Side-chain swaps in a nanobody modelled against a UbiD family decarboxylase

The target is a UbiD family decarboxylase from Oxalobacteraceae, possibly a single domain of it.

Target sequence: MDNQIKAIIPDDESILIEGRKLVEREEIADVLKAALQRDPDFILVIEPIVNAPYMGVGKLLYTCQRIGVPPENLRYTMENGEVVTFDELRARTPAEPV

Starting nanobody (the binder), numbered sequentially along the chain: EVQLVESGGGVVQPGGSLRLSCAASGSRFSENTMAWYRQAPGKQRELVALIDTSGSSDSADSVKGRFTISRVNAKDTVYLQMNSLRPEDTALYYCYMFRLRRYAFWDYWGQGTLVTVSS

Predicted complex (target, then binder):
Amino acid sequence: MDNQIKAIIPDDESILIEGRKLVEREEIADVLKAALQRDPDFILVIEPIVNAPYMGVGKLLYTCQRIGVPPENLRYTMENGEVVTFDELRARTPAEPV
Amino acid sequence: EVQLVESGGGVVQPGGSLRLSCAASGSRFSENTMAWYRQAPGKQRELVALIDTSGSSDSADSVKGRFTISRVNAKDTVYLQMNSLRPEDTALYYCYMFRLRRYAFWDYWGQGTLVTVSS
């Protein structure tokens, strides 16, 4: 499918989508709403480059849930380049350290 | 282990108010995004409200202006203040907590607390 959109996590504060550097929830929402209008079945592939700040990714995930991007359309890029679902990411996650 | 325990559900008349609480046990509450979901009989579970680690929050259009999510990190607790309740708000309300690190995703659900809005 050619309906994939990549969200790159380049630093602690921002997300790059379609070449745009986004920081605020409203900016992220605008881009994702436009993507939904173009294709309601689009796939969002999240690609962390550094130790991604959970603040920025948290904003992305929150915005997806708020505006109706289905969670099954989210993908995550693993260290070896493999693209997985969030169910697969969860299954591979070690127990939370105390 | 991480555990989420909801409380505050009950039966209330239309127009009434309830405050739901979700107490987390475990060591990482302040690093987690907190949310409330609800599920009415025969319907899909839906997001009600969410509050991130910075305290920024939002809520579903159907409850906006009536429900407020808040968190008190010192108490490891998230709240949902529910005002102007309607029969359509009747549902099982679930606390949800998640944290994403590079290559790791932790999430947890509570057992739910029942809210019934009826005369």
């Amino acid at each position: 499918m050619d309906n994939q959109i990549k969200a790159i996590i380049p630093d602690d504060e921002s997300i790059l989508i379609e070449g745009r550097k986004l920081v605020e929830r409203e900016e992220i929402a605008d881009v994702l709403k436009a993507a939904l209008q173009r294709d309601p079945d689009f796939i969002l592939v999240i690609e962390p480059i550094v130790n991604a700040p959970y603040m920025g990714v948290g904003k992305l995930l929150y915005t997806c849930q708020r505006i109706g991007v289905p969670p099954e359309n989210l993908r995550y890029t693993m260290e070896n380049g493999e693209v997985v679902t969030f169910d697969e990411l969860r299954a591979r996650t070690p127990a939370e350290p105390v | 282990e991480v555990q989420l325990v909801e409380s505050g559900g009950g039966v209330v008349q239309p127009g009434g108010s309830l405050r739901l609480s979700c107490a987390a046990s475990g060591s990482r509450f302040s690093e987690n995004t907190m949310a409330w979901y609800r599920q009415a009989p025969g319907k899909q579970r839906e997001l009600v409200a969410l509050i991130d680690t910075s305290g920024s929050s939002d809520s579903a259009d159907s409850v906006k202006g009536r429900f407020t999510i808040s968190r008190v990190n010192a108490k490891d607790t998230v709240y949902l203040q529910m005002n102007s309740l309607r029969p359509e708000d009747t549902a099982l309300y679930y606390c949800y907590m998640f944290r994403l690190r590079r290559y790791a995703f932790w999430d947890y659900w509570g057992q739910g607390t029942l809210v019934t809005v009826s005369s």

All structures and binding outcomes here are computed predictions, which only experiments could confirm.

Design 1. Y103S and F105T shorten two aromatic side chains in the binder's CDR3. Tyr103 rests on target Met78 and Glu79, while Phe105 lies against target Phe86, Leu89 and Arg90 and hydrogen-bonds to Thr93 through its backbone. The design scores level with the start, which is retained. Ser103 bonds to the backbone of target Glu79, and Thr105 keeps all its predecessor's partners except Phe86. Binder Leu100 now reaches that ring, perhaps compensating.

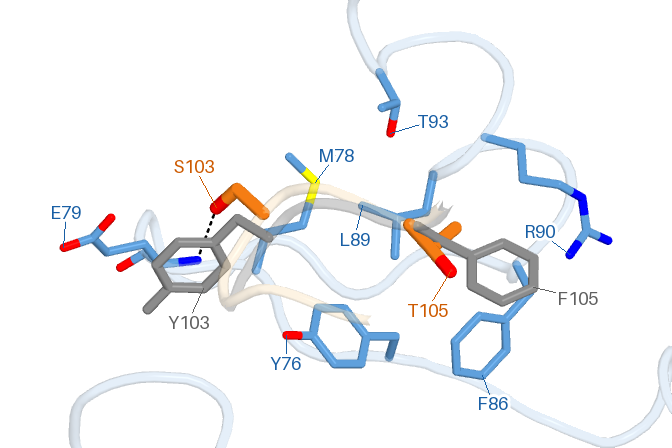
Y103S and F105T near target Met78, Glu79, Phe86, Leu89, Arg90 and Thr93, with old side chains gray, new ones orange and target residues blue. Each close-up shows one of several predicted models, with close polar atoms joined by dashes; the description keeps to bonds found in a majority of the models.

Design 2. S56Y enlarges a CDR2 serine that only grazes target Arg25. The score is essentially unchanged, and the swap is not kept. Tyr56 lies against the arginine, as aromatic rings often do, but the added contact brings no evident benefit.

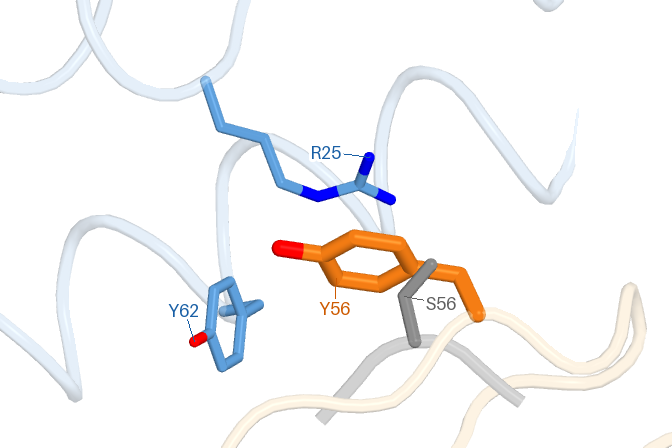
S56Y with target Arg25 and Tyr62.

Design 3. D52N neutralizes a CDR2 aspartate at the fringe of target Lys59, and F105S removes the CDR3 ring from target Phe86, Leu89 and Arg90. This pair scores far below the start and is dropped. No reliable binding arrangement is predicted. Lost charge or lost nonpolar surface could be responsible, and this design alone cannot separate them.

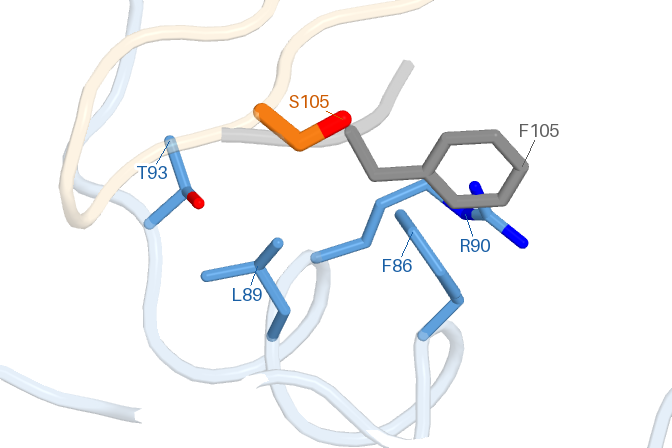
F105S with target Phe86, Leu89, Arg90 and Thr93.

Design 4. R28I replaces a CDR1 arginine that brushes target Glu96 and Pro97. The result is a tie with the start, which stays. Ile28 has no persistent target contact, and binder Arg99 loses its close fit against Glu96. The charge at position 28 appears dispensable.

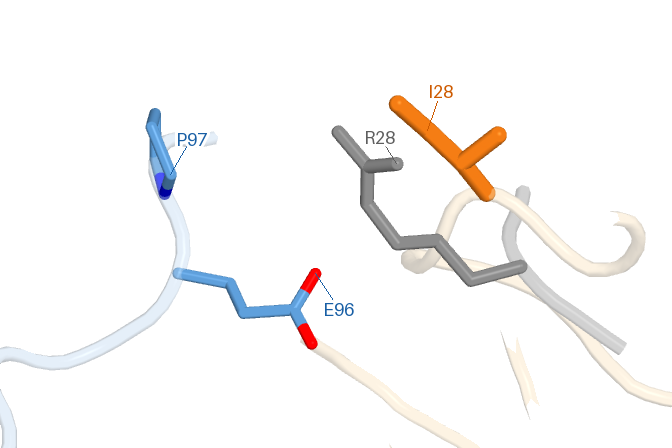
R28I with target Glu96 and Pro97.

Design 5. A104L extends a CDR3 alanine that touches target Thr93. It scores above the start and becomes the best design so far. Leu104 meets the same threonine. Elsewhere, binder Ser56 gains a hydrogen bond to target Arg25, and binder Arg102 slips off target Pro48 and Val50. Leucine may bury more nonpolar surface, although the contacts do not clearly explain the gain.

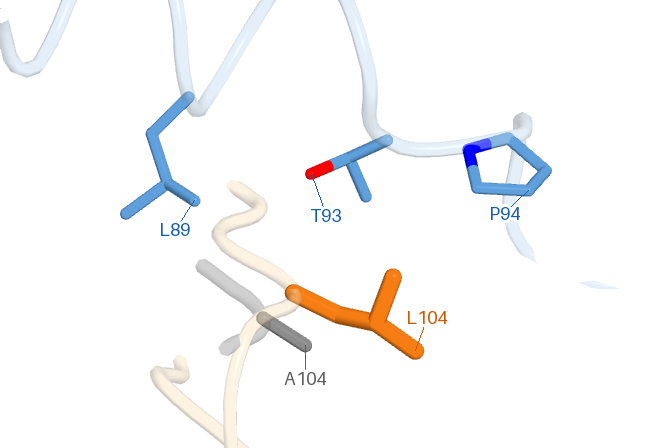
A104L with target Leu89, Thr93 and Pro94.

Design 6. F105S alone now replaces the CDR3 ring that covers target Phe86, Leu89 and Arg90. The score falls far below the best design so far, and Phe105 stays. The complex cannot be modelled with confidence, so this swap could by itself account for design 3. Serine probably offers too little nonpolar surface. Threonine, tolerated alongside Y103S in design 1, has an extra methyl group.

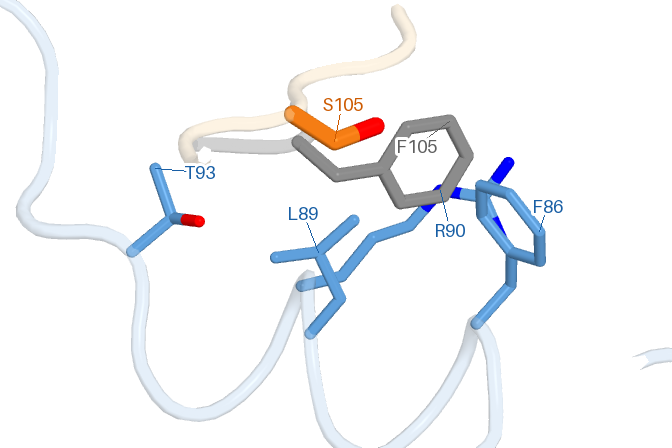
F105S beside target Phe86, Leu89, Arg90 and Thr93.

Design 7. E31D shortens a CDR1 residue with no lasting target contact, and Y103R replaces the CDR3 tyrosine, which here lies on target Tyr76, Met78 and Glu79. Scoring far below the best design so far, the pair is discarded. Asp31 remains unengaged. Arg103 retains the tyrosine's partners and adds hydrogen bonds to the backbone of target Pro48 and Thr77, while the bond from binder Ser56 to target Arg25 disappears. These contacts leave the size of the drop unexplained.

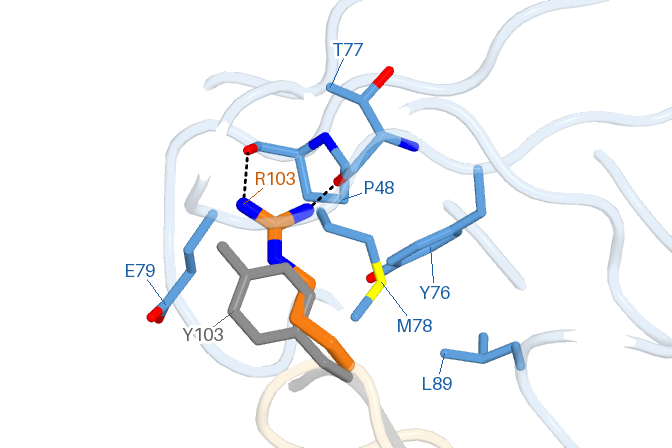
Y103R with target Pro48, Tyr76, Thr77, Met78 and Glu79.

Design 8. R101K and L104M are conservative CDR3 swaps, at an arginine leaning on target Tyr54 and a leucine touching target Thr93. The design scores about the same as the best design so far and is not adopted. Lys101 hardly reaches Tyr54, whereas Met104 spans target Thr93 and Pro94. Both swaps may be neutral, or their effects may cancel.

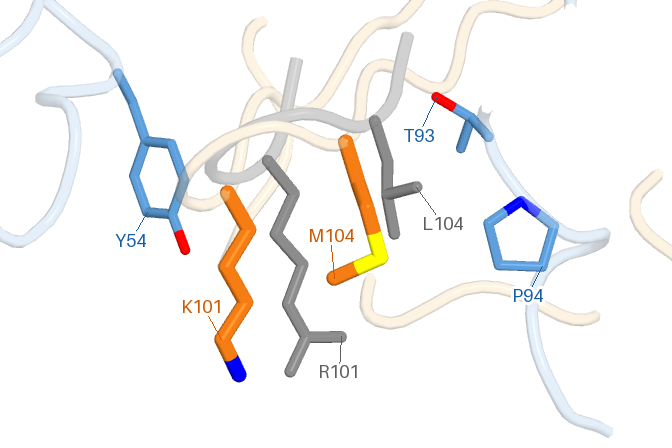
L104M and R101K with target Tyr54, Thr93 and Pro94.

Design 9. R102L removes the charge from a CDR3 residue whose backbone hydrogen-bonds to target Tyr76. The score barely moves, and Arg102 stays. Leu102 makes the same bond, which needs no particular side chain and may explain the tolerance. Elsewhere, binder Asp61 gains a salt bridge to target Arg66, and binder Ser56 lets go of target Arg25.

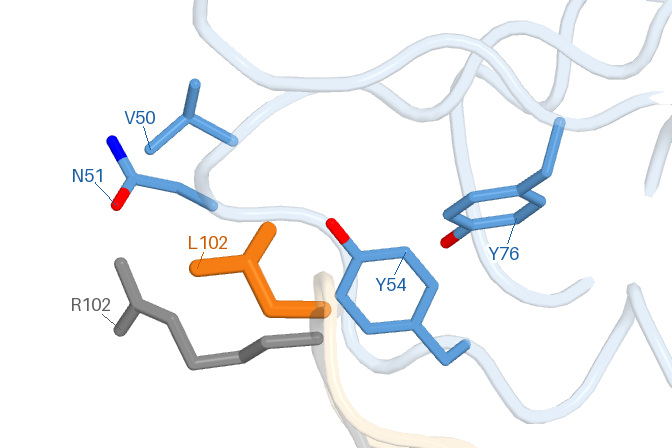
R102L with target Val50, Asn51, Tyr54 and Tyr76.

Design 10. S54N alters a CDR2 serine in marginal contact with target Met55. It scores on a par with the best design so far and is set aside. Asn54 finds no stable partner. The bond from binder Ser56 to target Arg25 is again lost without penalty, suggesting that it matters little.

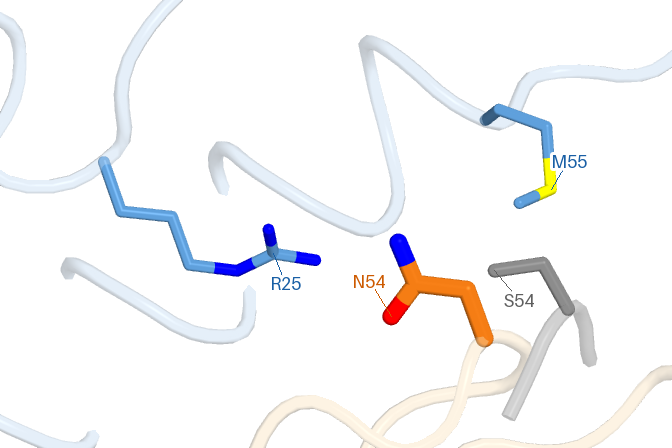
S54N with target Arg25 and Met55.

Design 11. F98Y adds a hydroxyl to a CDR3 ring that sits against target Leu61. The swap scores above the best design so far and is carried forward with A104L. Tyr98 keeps that contact and hydrogen-bonds to the backbone of target Tyr62. Binder Leu50 also reaches target Gln65, while binder Ser56 releases target Arg25. The likely advantage is a polar anchor on the target helix, gained without sacrificing the ring.

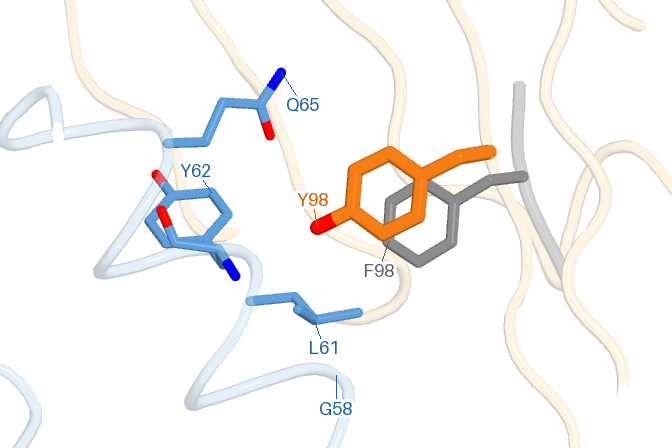
F98Y with target Gly58, Leu61, Tyr62 and Gln65.

Design 12. R101K and Y103R change CDR3 where Arg101 touches target Tyr54 and Tyr103 touches target Tyr76 and Met78. Together they score far below the best design so far, and neither is kept. Lys101 largely withdraws, and Arg103 leaves Tyr76 but holds Met78 and forms a salt bridge with target Glu79. Binder Asp52 loses target Tyr62, and binder Asp58 approaches the like-charged target Glu26. Y103R is the main suspect, since it also appears in design 7 and R101K was tolerated in design 8, but it is never tested alone.

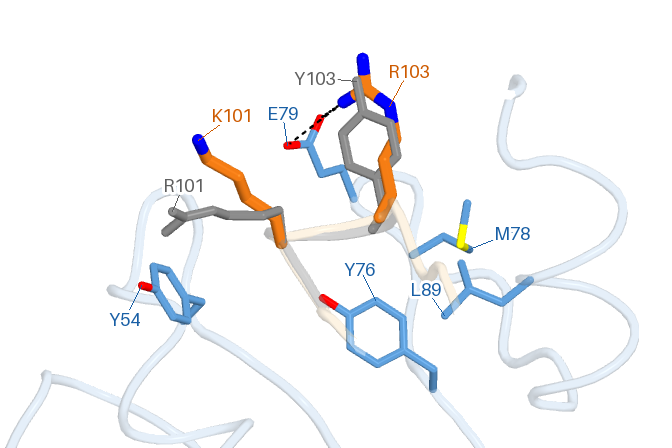
Y103R and R101K with target Tyr54, Tyr76, Met78 and Glu79.

Design 13. S54R puts a long, positive side chain in place of the CDR2 serine, which now has no consistent target contact. This scores below the best design so far and is not adopted. Arg54 forms a salt bridge with target Asp12 and lies along target Met55, and binder Ser56 regains target Arg25. However, binder Tyr98 loses its bond to the backbone of target Tyr62, which may cost more than the new contacts return.

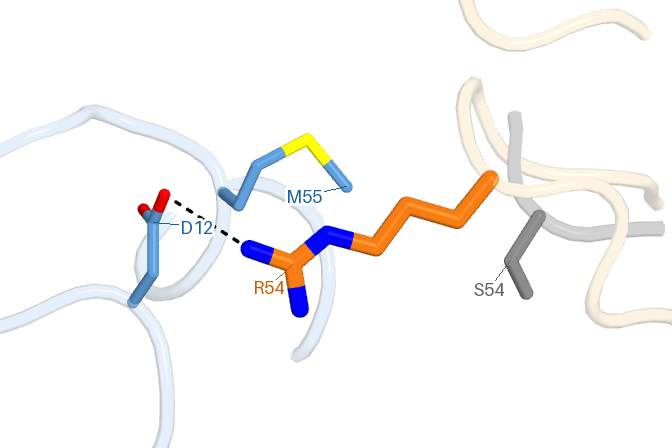
S54R with target Asp12 and Met55.

Design 14. S27E replaces a CDR1 serine hydrogen-bonded to target Glu96, and L50G strips the side chain from a CDR2 leucine resting on target Tyr62, Gln65 and Arg66. The score drops below the best design so far, so both are discarded. Glu27 makes no steady contact, possibly because Glu96 repels it, and Gly50 has only a backbone hydrogen bond to Tyr62. Either the added charge or the vacated space could explain the decline.

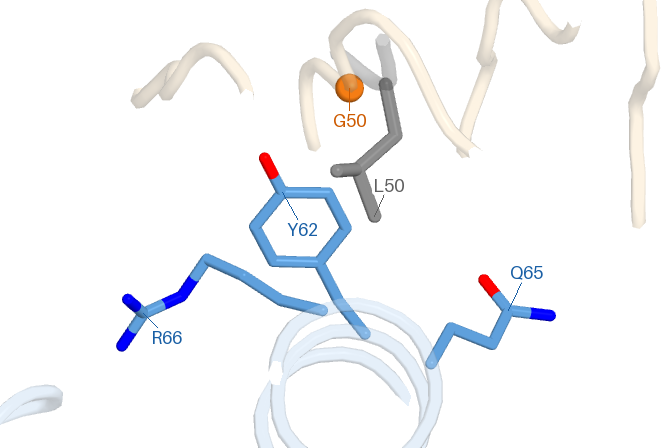
L50G with target Tyr62, Gln65 and Arg66.

Design 15. L100I and F105L reshape two nonpolar CDR3 residues. Leu100 contacts target Val57, Leu61 and Tyr76, and Phe105 contacts target Phe86, Leu89 and Arg90. The best design so far stands, as this one scores below it. Ile100 trades Leu61 for target Tyr54, and Leu105 falls short of Phe86. Around target Tyr62 and Gln65, binder Leu50, Asp52 and Tyr98 also lose contacts. The fit appears looser, though neither swap can be singled out.

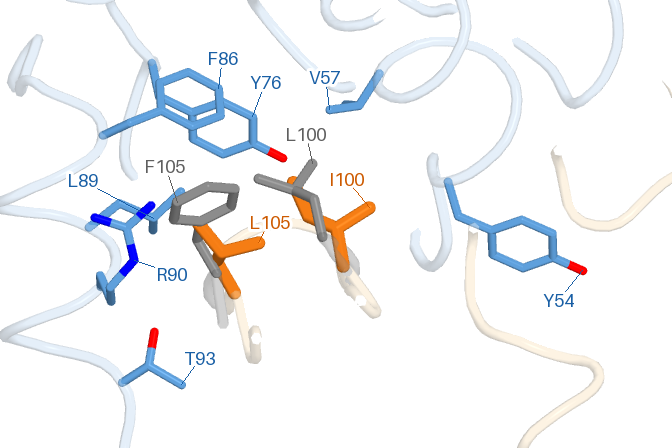
F105L and L100I with target Tyr54, Val57, Tyr76, Phe86, Leu89 and Arg90.

Design 16. T33D changes a CDR1 threonine that skims target Tyr62 and Gln65, and S54R again replaces the unengaged CDR2 serine. The pair scores far above the best design so far, and both swaps are carried forward. Asp33 lies against target Tyr54 and hydrogen-bonds to it through its own backbone. Arg54 touches target Met55 and now pairs with target Glu13. Binder Ala35, Leu47 and Tyr96 close around target Tyr62 as binder Asp52 leaves it, while binder Ser27 and Leu50 release target Glu96 and Gln65, respectively. Only Asp33 distinguishes this from design 13, so it plausibly reseats the binder in a way that suits Arg54. Its effect without the arginine is untested.

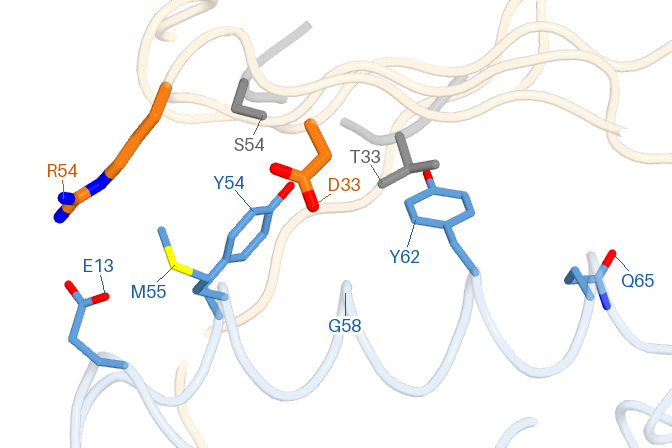
T33D and S54R with target Glu13, Tyr54, Met55, Tyr62 and Gln65.

Design 17. R54P replaces the CDR2 arginine that engages target Glu13 and Met55. It scores below the best design so far, and Arg54 is retained. Pro54 still touches Met55 but cannot form the salt bridge. Binder Asp33 and Ala35 lose target Tyr54 and Tyr62, respectively, and several earlier contacts return. This suggests that Asp33 and Arg54 work together, although proline's rigid backbone could also disturb the loop.

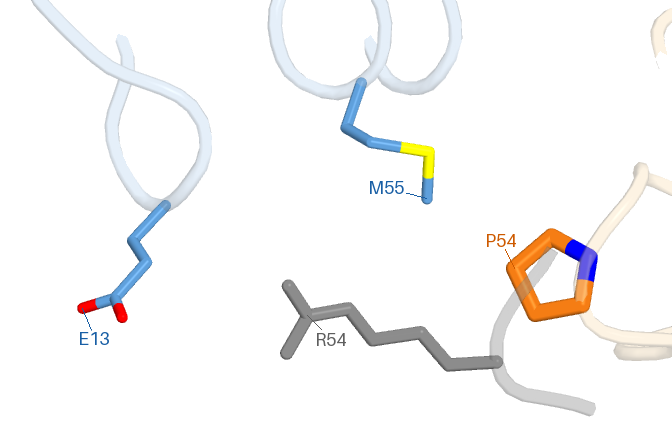
R54P with target Glu13 and Met55.

Design 18. D33V replaces the CDR1 aspartate on target Tyr54, and F105L replaces the CDR3 ring on target Phe86, Leu89 and Arg90. The combination scores far below the best design so far and is dropped. Val33 touches Tyr54 without the backbone bond, and Leu105 again misses Phe86. Despite new contacts elsewhere, binder Ala35 leaves target Tyr62, and the salt bridges from binder Asp52 and Arg54 to target Arg25 and Glu13 break. The binder seems to shift, and either swap may contribute.

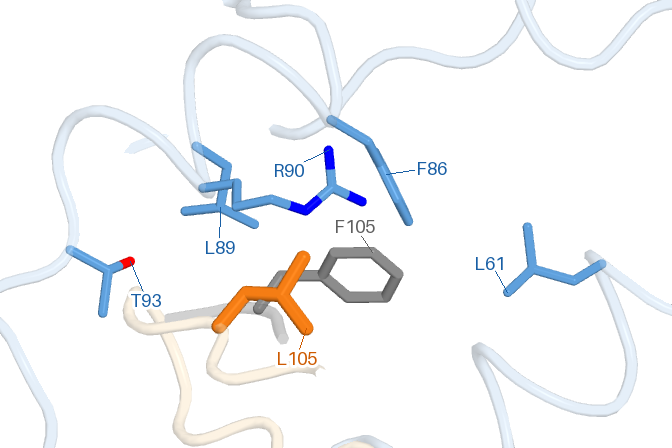
F105L with target Leu61, Phe86, Leu89, Arg90 and Thr93.

Design 16 is the best overall. It carries T33D, S54R, F98Y and A104L, scores far above the start and has a confidently predicted interface.

Final nanobody: EVQLVESGGGVVQPGGSLRLSCAASGSRFSENDMAWYRQAPGKQRELVALIDTRGSSDSADSVKGRFTISRVNAKDTVYLQMNSLRPEDTALYYCYMYRLRRYLFWDYWGQGTLVTVSS

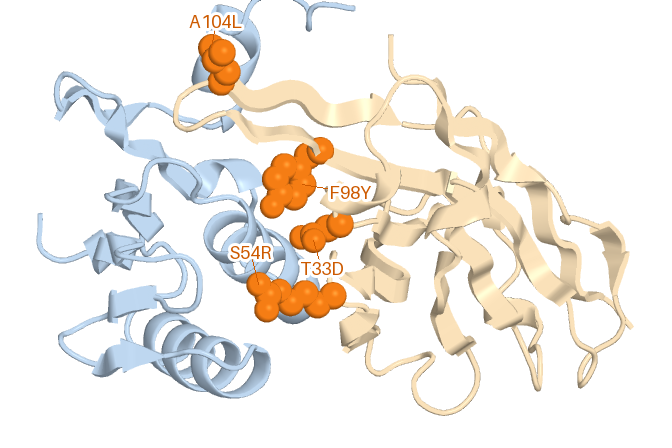
The final complex, with the target pale blue, the binder pale orange and side chains that differ from the start as orange spheres.

The predictions favor a binder that covers two helical surfaces of this target. On the first, binder Ala35, Tyr37, Leu47, Leu50 and Tyr96 gather around target Tyr62. Tyrosine is preferred to phenylalanine at binder position 98, where in the final model it lies across target Tyr54, Val57, Gly58 and Tyr62 and hydrogen-bonds to the backbone of Tyr54 and Gly58. Binder Asp33 and Leu100 also meet target Tyr54. On the second surface, binder Phe105 covers target Phe86, Leu89 and Arg90, and a larger nonpolar residue, such as leucine, suits binder position 104 beside target Thr93.

Complementary charges accompany these surfaces in the model: binder Asp52, Asp58 and Asp107 meet target Arg25, Arg66 and Arg90, and binder Arg54 and Arg99 meet target Glu13 and Glu96. Arg54 is favored only in the company of Asp33. Binder positions 28, 56 and 102 tolerate the swaps tried.

The predictions argue against serine at binder position 105, and against proline at 54 in the Asp33 background. With less certainty, because they come only from paired swaps, they disfavor Y103R, F105L, L100I, D33V, L50G and S27E. An added salt bridge is not enough by itself to improve predicted binding, particularly when established contacts are lost.